# Reading a minibinder interface on a Turicibacter BFD-like domain

An arginine set between two cysteines in a loop is the most distinctive residue of this site. It belongs to the target, a BFD-like [2Fe-2S]-binding domain-containing protein from Turicibacter. All structures and outcomes described here were computed, and none was measured.

Target sequence: MSLPREEYIEIRHAQAKGARTIDDILKMTSIQADTPEKMKEIEDVLYLACSCKKVSVEEVAIAVQNGADTVEKIQELTEAGTVCGRCIPILENILELKH

Starting minibinder, 94 residues: HISEKELMERVLKMDSMSVEEIMELHELMVKFADELIKEHSHIKSRLVERYYNQVRGLAEFAKKNKGLTKKQLEEIGEDQMVYASLLVEAIAAN

A model of the two together, with the target as the first chain:
């Protein structure tokens, strides 16, 4: 079962503003995570920086730690953001926070 | 002159739309973003530019890539709605 469209939008909105964990989502949104299945669906949204290429936030962070200092370099190293561009603001957030 | 609320209402109903209607919605979101930028052209903000570029870029991607499924076009519309909402917030913060 997938998340309701409204909740997906809320999570992505929070993620662009720096949310990284389920705890962040619970604090920043009205979403309730009352089952392990719901928690996993939220984590799957947060985990992936790019769903089209299956690139995780961790993979992007590693590329940044290894010297990628622009979105273009992240795209070249990981292929994140090369298919649909949906994740580009998340890539920019990771670059700005250097996490 | 469509409102952010009216955009969200249409986004939440994309499962009942055709591919053509969803792509028209992508363009409606671009028009919304364009009007906001025109009305607030005095604002110089990296976040405003970022969110505007995402709303526009997602519509351009959908038009350039033949073979996207209806579900993929819906996902593009969902992300456009995220960035349209963030655009409104970024403008309001200035």
């Amino acid at each position: 079962m997938s998340l309701p469209r409204e909740e997906y939008i809320e999570i992505r909105h929070a993620q662009a503003k720096g949310a990284r964990t389920i705890d962040d989502i619970l604090k920043m949104t009205s979403i309730q995570a009352d089952t392990p299945e719901k928690m996993k669906e939220i984590e799957d949204v947060l985990y992936l920086a790019c769903s089209c290429k299956k690139v995780s936030v961790e993979e992007v962070a590693i590329a940044v730690q290894n010297g990628a200092d622009t979105v273009e370099k992240i795209q070249e190293l990981t292929e994140a953001g090369t298919v649909c561009g949906r994740c580009i603001p998340i890539l920019e957030n990771i670059l700005e926070l250097k996490h | 002159h469509i409102s952010e609320k009216e955009l969200m209402e249409r986004v939440l109903k994309m499962d009942s739309m055709s591919v053509e209607e969803i792509m028209e919605l992508h363009e409606l979101m671009v028009k919304f973003a364009d009007e906001l930028i025109k009305e607030h052209s005095h604002i110089k903000s990296r976040l405003v530019e970022r969110y505007y570029n995402q709303v526009r870029g997602l519509a351009e991607f959908a038009k350039k890539n033949k073979g996207l499924t209806k579900k993929q076009l819906e996902e593009i519309g969902e992300d456009q709605m995220v960035y349209a909402s963030l655009l409104v917030e970024a403008i309001a913060a200035n």

That arginine, Arg86, lay near a target helix bearing Arg5, Tyr8, Ile9 and Arg12. The binder faced the site mainly with its third and fourth helices. Each candidate carried one or more substitutions in the binder and was compared with the working design, the best one up to that point.

## The arginine loop and the histidine edge

With Glu75Met introduced, the predicted affinity of the binder for the target rose. Glu75, in the fourth helix, had formed a salt bridge with target Arg86, and methionine packed against that arginine instead. The third helix also adjusted, with binder Gln54 trading a hydrogen bond to the backbone of target Gly85 for one to Asn93. An arginine offers a greasy stem as well as a charge, and packing may have served better here. This candidate became the working design.

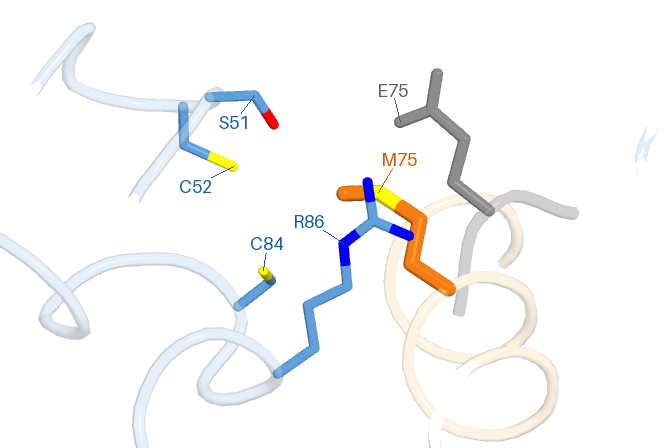
Glu75Met beside target Cys84 and Arg86, with the old side chain gray, the new one orange and target residues blue, as in all the close-ups. Only one of the repeated predictions is pictured each time, with dashes for its possible hydrogen bonds; the description keeps to bonds found in a majority of the models.

What Lys31Glu + Leu86Asn did to predicted binding was leave it about as it was. Binder position 31, in the second helix, had no steady target contact with either side chain. In the fourth helix, Leu86 had rested on target His13 and Ala16, which asparagine only grazed. The pair was set aside.

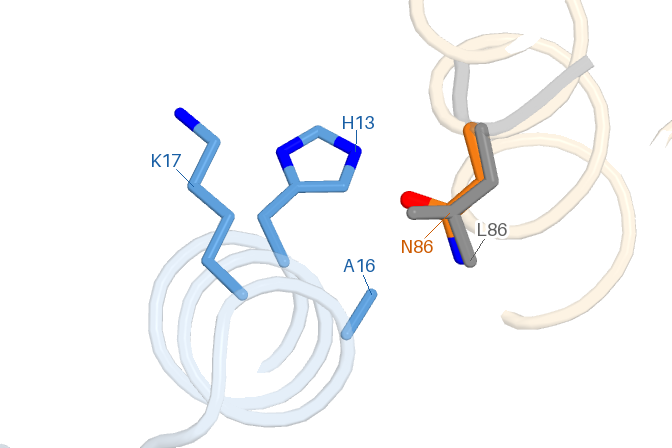
Leu86Asn near target His13, Ala16 and Lys17.

When the binder took on Phe61Ile + Met75Gly, the result was an improvement in modelled binding. Isoleucine, in the third helix, kept the phenylalanine's packing on target Gly85 and Ile88 but let go of Cys84. Glycine gave up side-chain packing on target Arg86 and hydrogen-bonded to it through the backbone, perhaps because the arginine could now come closer. An unfavorable approach of binder Lys71 to target Arg5 also disappeared. Neither substitution could be credited alone, and both entered the working design.

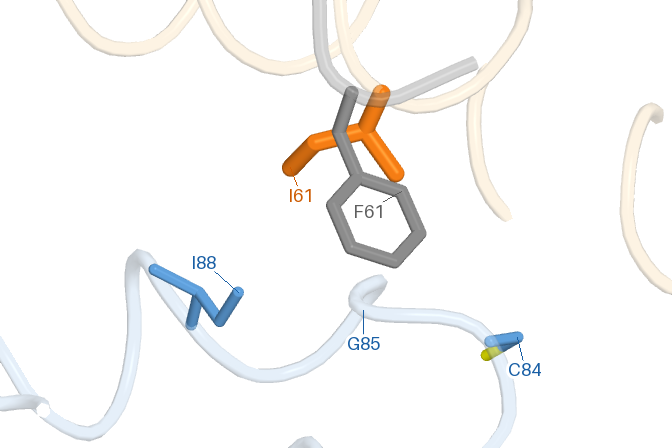
Phe61Ile against target Cys84, Gly85 and Ile88.

Once Leu86Asn was introduced by itself, the design became a tighter binder in the prediction. Leucine had packed on target His13, Ala16 and Lys17, whereas asparagine just brushed the first two, and binder Arg50 and Gln54 lost contacts as well. The contacts did not explain the gain. The earlier tie had involved both Lys31Glu and a different working design, so either might account for the difference. Asn86 was carried forward.

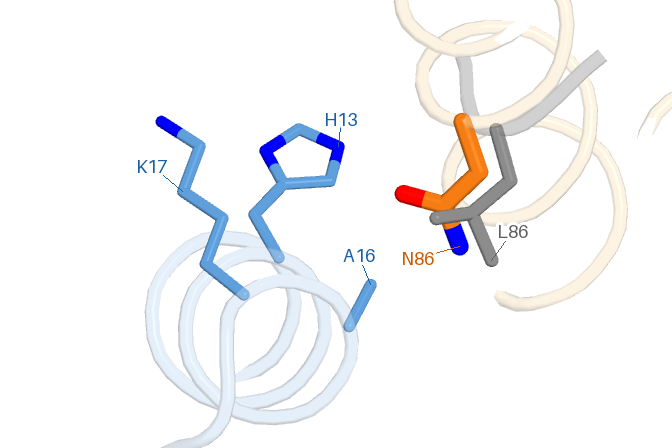
Leu86Asn alongside target His13, Ala16 and Lys17.

## Along the target's first helix

According to the prediction, Leu12Tyr made the binder no better or worse at holding the target. Tyrosine, in the binder's first helix, lay on target Arg5 and Glu6 just as leucine had, while binder Met81 lost its packing on target Ile9. The larger ring found no new partner, and leucine stayed.

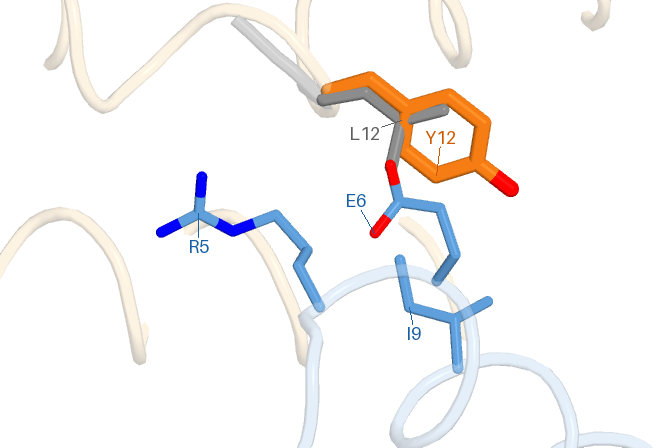
Leu12Tyr near target Arg5, Glu6 and Ile9.

Against the working design, the Val82Met candidate lost on predicted affinity. Valine, in the fourth helix, had packed on target Ile9 and Arg12, but methionine kept only Arg12. A short, branched side chain probably fitted against Ile9 better than a long, flexible one, and valine was retained.

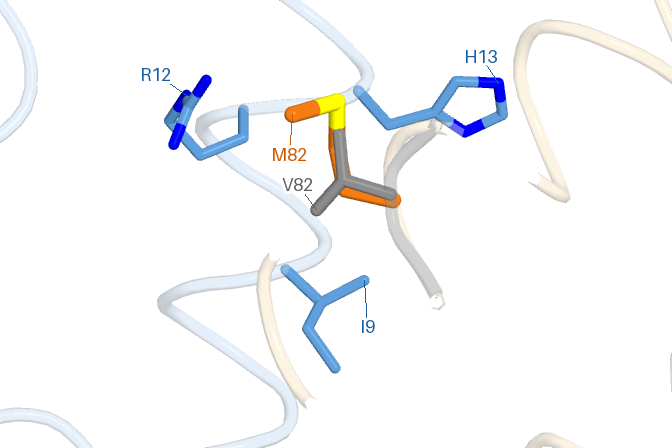
Val82Met facing target Ile9, Arg12 and His13.

With Glu74Gln in place, computed affinity held steady. The salt bridge from this fourth-helix position to target Arg5 became a hydrogen bond. A neutral polar partner seemed sufficient, possibly because binder Glu78 also paired with that arginine. The working design kept Glu74.

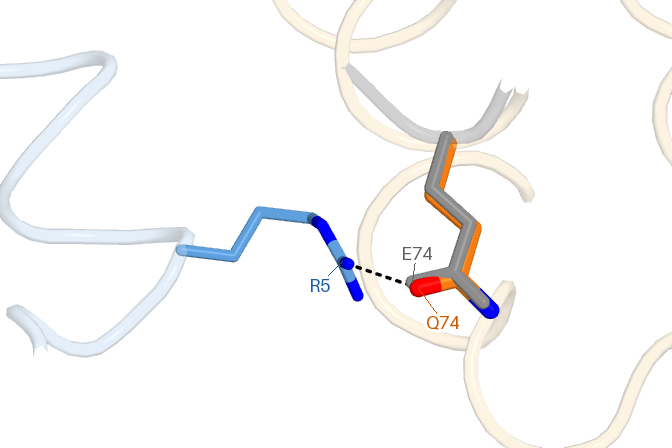
Glu74Gln next to target Arg5.

## The middle of the binder's fourth helix

The effect of Leu12Phe + Asp79Tyr was to weaken predicted binding. Phenylalanine kept the leucine's contacts and added target Ile9. Asp79 had hydrogen-bonded to target Tyr8 and formed salt bridges with Arg12 and Arg86; tyrosine replaced these with packing on Tyr8, Arg12, Pro89 and Ile90. The binder shifted, and its Arg50 lost the salt bridge to target Glu96. Removing the charge between the arginines was the likelier cause, though the pair could not prove it. Neither substitution was kept.

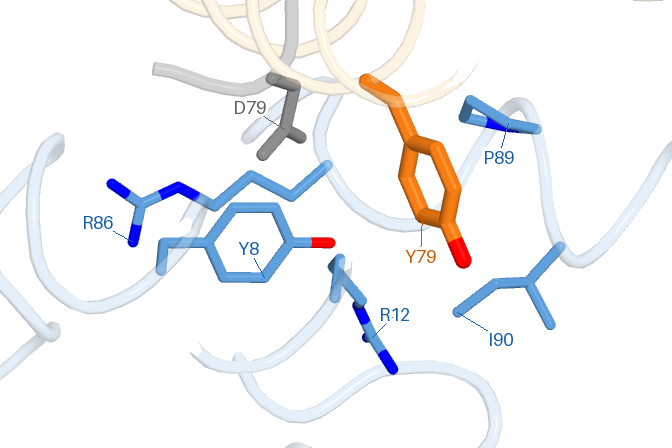
Asp79Tyr among target Tyr8, Arg12, Arg86, Pro89 and Ile90.

Giving the binder Lys71Glu + Tyr83Phe resulted in a loss of modelled binding. Neither lysine nor glutamate at position 71 touched the target steadily. Phenylalanine preserved the tyrosine's packing on target Pro89 but had no hydroxyl to hydrogen-bond with Arg12. That pointed toward position 83, without excluding an effect of the charge reversal. The candidate was dropped.

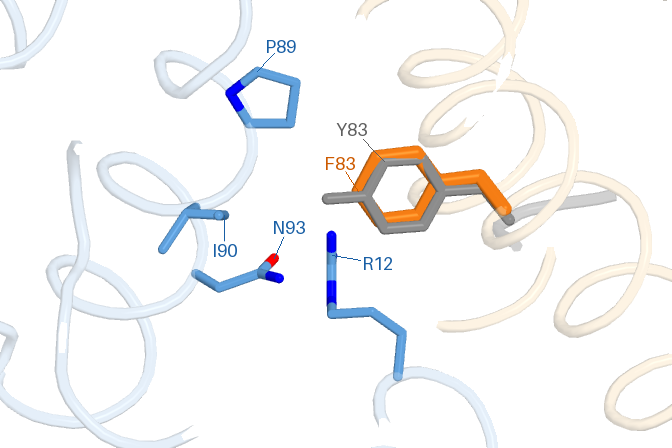
Tyr83Phe near target Arg12, Pro89, Ile90 and Asn93.

Once Glu74Trp + Gly75Trp were introduced, the design became a far weaker binder by prediction. Trp74 scarcely reached target Arg5, where glutamate had made a salt bridge. Trp75 packed on target Arg86, but the backbone hydrogen bond was gone, as was the packing of binder Ile76 on that arginine. Adjacent bulky rings plausibly crowded this polar patch, although their separate effects were unknown. The working design was unchanged.

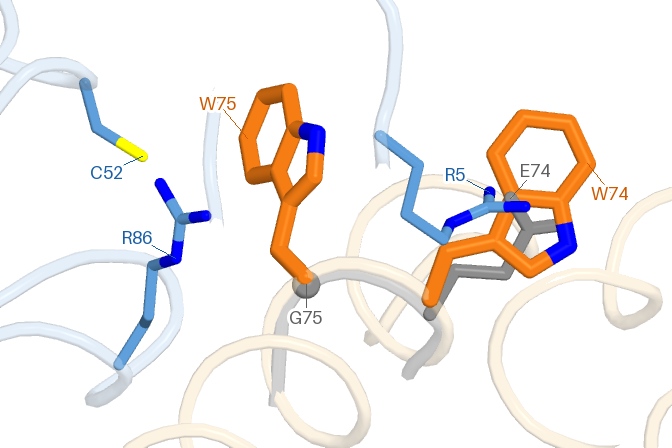
Glu74Trp + Gly75Trp beside target Arg5, Cys52 and Arg86.

According to the model, Tyr83Phe alone made the binder worse at holding the target. Again the ring stayed on target Pro89 and the hydrogen bond to Arg12 vanished. Because the two side chains differ only by a hydroxyl, this was good evidence that the group mattered, and the earlier loss needed no help from Lys71Glu to explain it. Tyr83 remained.

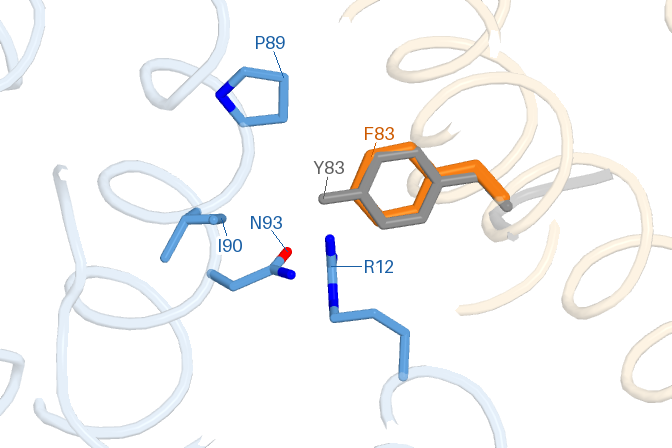
Tyr83Phe with target Arg12, Pro89, Ile90 and Asn93 around it.

## Around the target's arginines and the binder's loops

Set against the working design, the Tyr51Phe + Glu78Lys candidate lost heavily on predicted affinity. Tyr51, in the third helix, had only skimmed target Ala16. Glu78 had packed on target Arg5 and Tyr8 and formed salt bridges with Arg5 and Arg86. The candidate could not be placed on the target with confidence, so its contacts were unknown. Repulsion between lysine and the arginines was a reasonable but unproven explanation, and the pair was discarded.

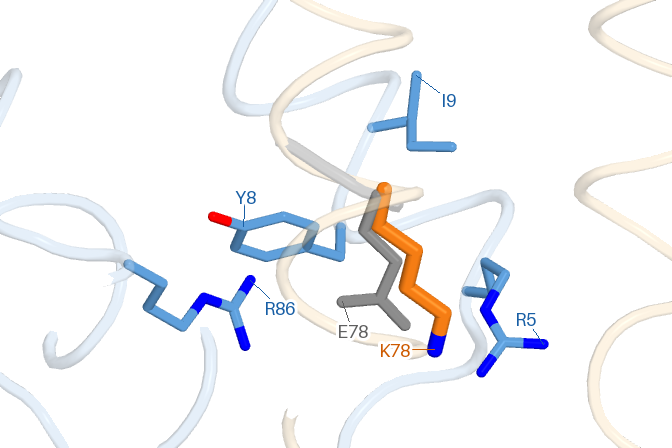
Glu78Lys, laid onto the working design's pose, near target Arg5, Tyr8, Ile9 and Arg86.

With Ile61His + Asp79Met introduced, predicted affinity fell sharply. Histidine kept the contact with target Ile88 and exchanged Gly85 for Val71. Methionine packed on target Tyr8, Arg86 and Pro89 but could make none of the aspartate's polar bonds. Binder Gln54, Leu58 and Leu68 also lost packing, and new contacts elsewhere apparently did not compensate. The blame could not be divided between the substitutions, and neither was adopted.

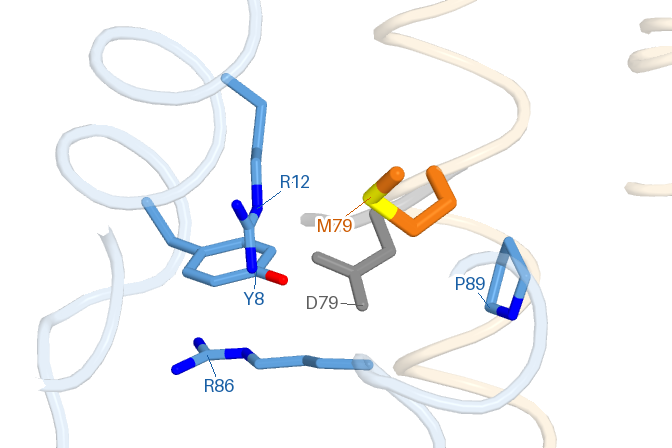
Asp79Met among target Tyr8, Arg12, Arg86 and Pro89.

Leu68Ile left modelled binding essentially as it was. Leu68, in the loop before the binder's fourth helix, had packed on target Cys84, while isoleucine made no steady contact. This peripheral packing seemed to contribute little, and leucine was left in place.

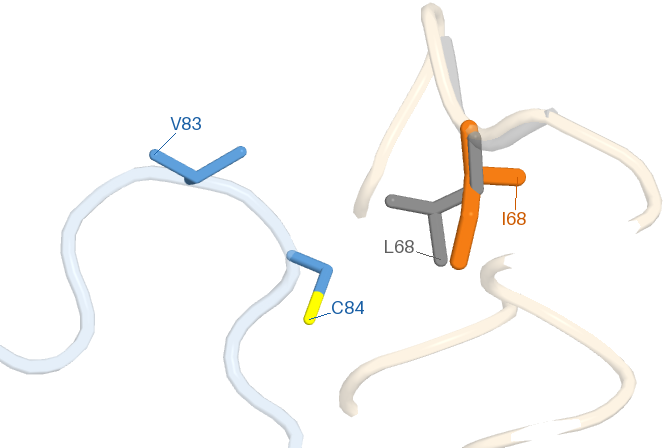
Leu68Ile near target Val83 and Cys84.

When the binder took on Asp79Ile, the result was a large loss of predicted binding. Isoleucine packed on target Tyr8, Arg12 and Pro89, at the cost of the hydrogen bond to Tyr8 and the salt bridges with Arg12 and Arg86. The binder shifted, pulling its Arg50 from target Glu96 and its Gln54 from Pro89 and Asn93. This single substitution isolated position 79 and suggested that the aspartate helped set the whole pose. It was retained.

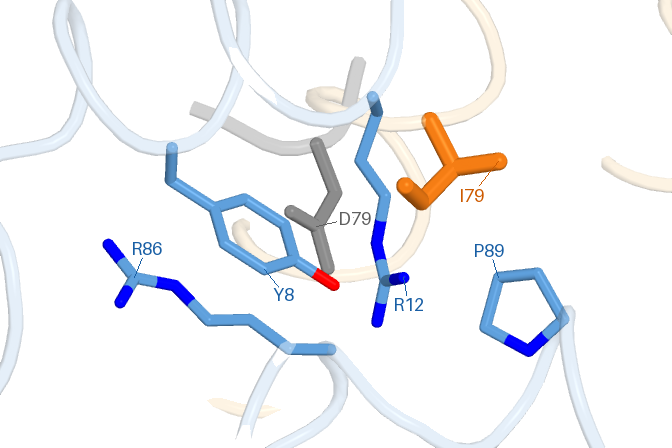
Asp79Ile facing target Tyr8, Arg12, Arg86 and Pro89.

Once His40Asn was introduced, the design was expected to bind neither more tightly nor more weakly. Position 40 lay in a binder loop, where neither side chain had a steady target contact, so there was little to gain or lose. His40 stayed.

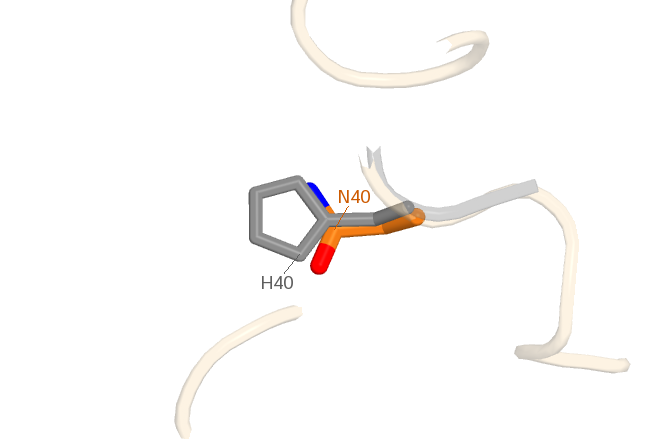
His40Asn, with no target residue close enough to be drawn.

According to the prediction, Arg50Pro + Glu78Asp made the binder far worse at holding the target. Aspartate kept the glutamate's packing and its salt bridges with target Arg5 and Arg86. Proline lost the salt bridge to target Glu96, while binder Gln54 and Ile76 came away from target Pro89 and Arg86, respectively. Proline lacks a backbone amide hydrogen and may have distorted the third helix, but the shorter acid could also have contributed. Both were set aside.

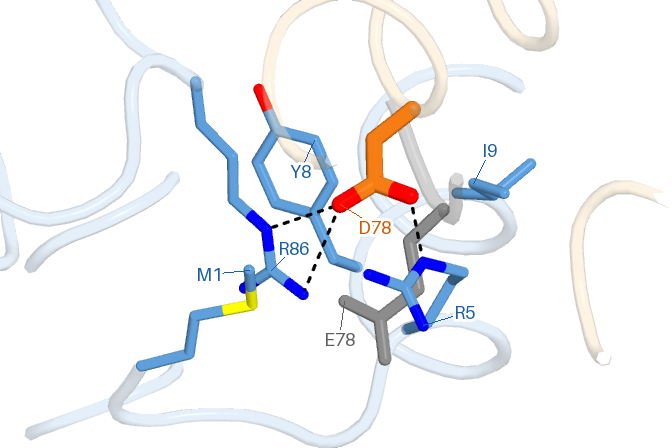
Glu78Asp near target Arg5, Tyr8, Ile9 and Arg86.

Against the working design, the Glu78Asp + Asp79Met candidate lost by a wide margin on computed affinity. Asp78 held its salt bridges but no longer packed on target Tyr8. Met79 again substituted packing for the aspartate's polar bonds, and binder Gln54, Leu58 and Ile61 each lost a contact. The result fitted every other replacement of Asp79, while Glu78Asp, never tried alone, remained unjudged. The working design stood.

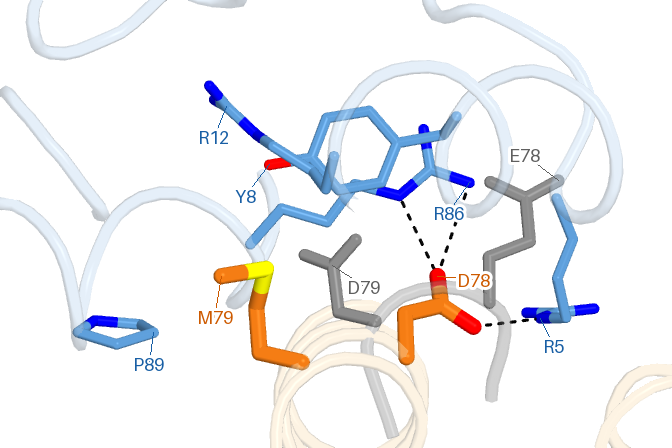
Glu78Asp + Asp79Met against target Arg5, Tyr8, Arg12, Arg86 and Pro89.

## The whole interface

The best design overall carried Phe61Ile + Glu75Gly + Leu86Asn relative to the start. It was predicted to bind far better than the starting design, with a confidently modelled interface.

Final sequence: HISEKELMERVLKMDSMSVEEIMELHELMVKFADELIKEHSHIKSRLVERYYNQVRGLAEIAKKNKGLTKKQLEGIGEDQMVYASNLVEAIAAN

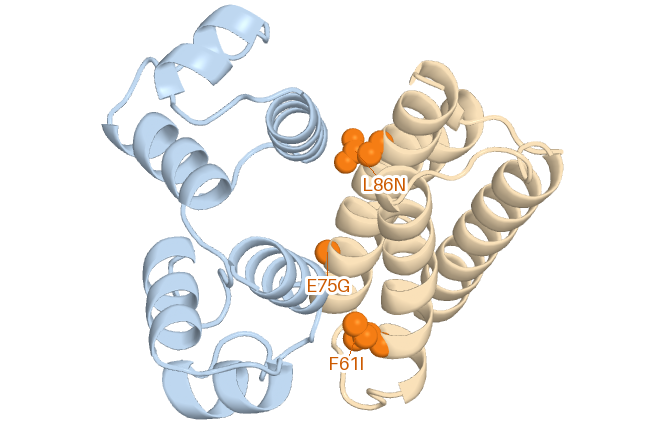
The final complex, with the target pale blue, the binder pale orange and the side chains that differ from the start as orange spheres.

The predictions favored a binder that met the target's arginines with well-placed acids and hydrogen-bonding groups. The clearest requirement was aspartate at binder position 79, between target Arg12 and Arg86. Tyr83 needed its hydroxyl for target Arg12, and compact Val82 suited target Ile9. Glu78, spanning target Arg5 and Arg86, and Arg50, paired with target Glu96, looked worth keeping, though each was changed only alongside another substitution.

Near the target's loop, the models favored glycine at binder position 75 together with isoleucine at 61. At the edge by target His13, they preferred asparagine to leucine at binder position 86, at least in that setting. Binder position 74 accepted glutamate or glutamine, and positions 12, 40 and 68 tolerated the single changes tried.

The predictions argued most firmly against exchanging the polar bonds of Asp79 for hydrophobic packing. With less certainty about the individual cause, they also discouraged paired tryptophans at binder positions 74 and 75, a positive charge at 78, and proline within the third helix.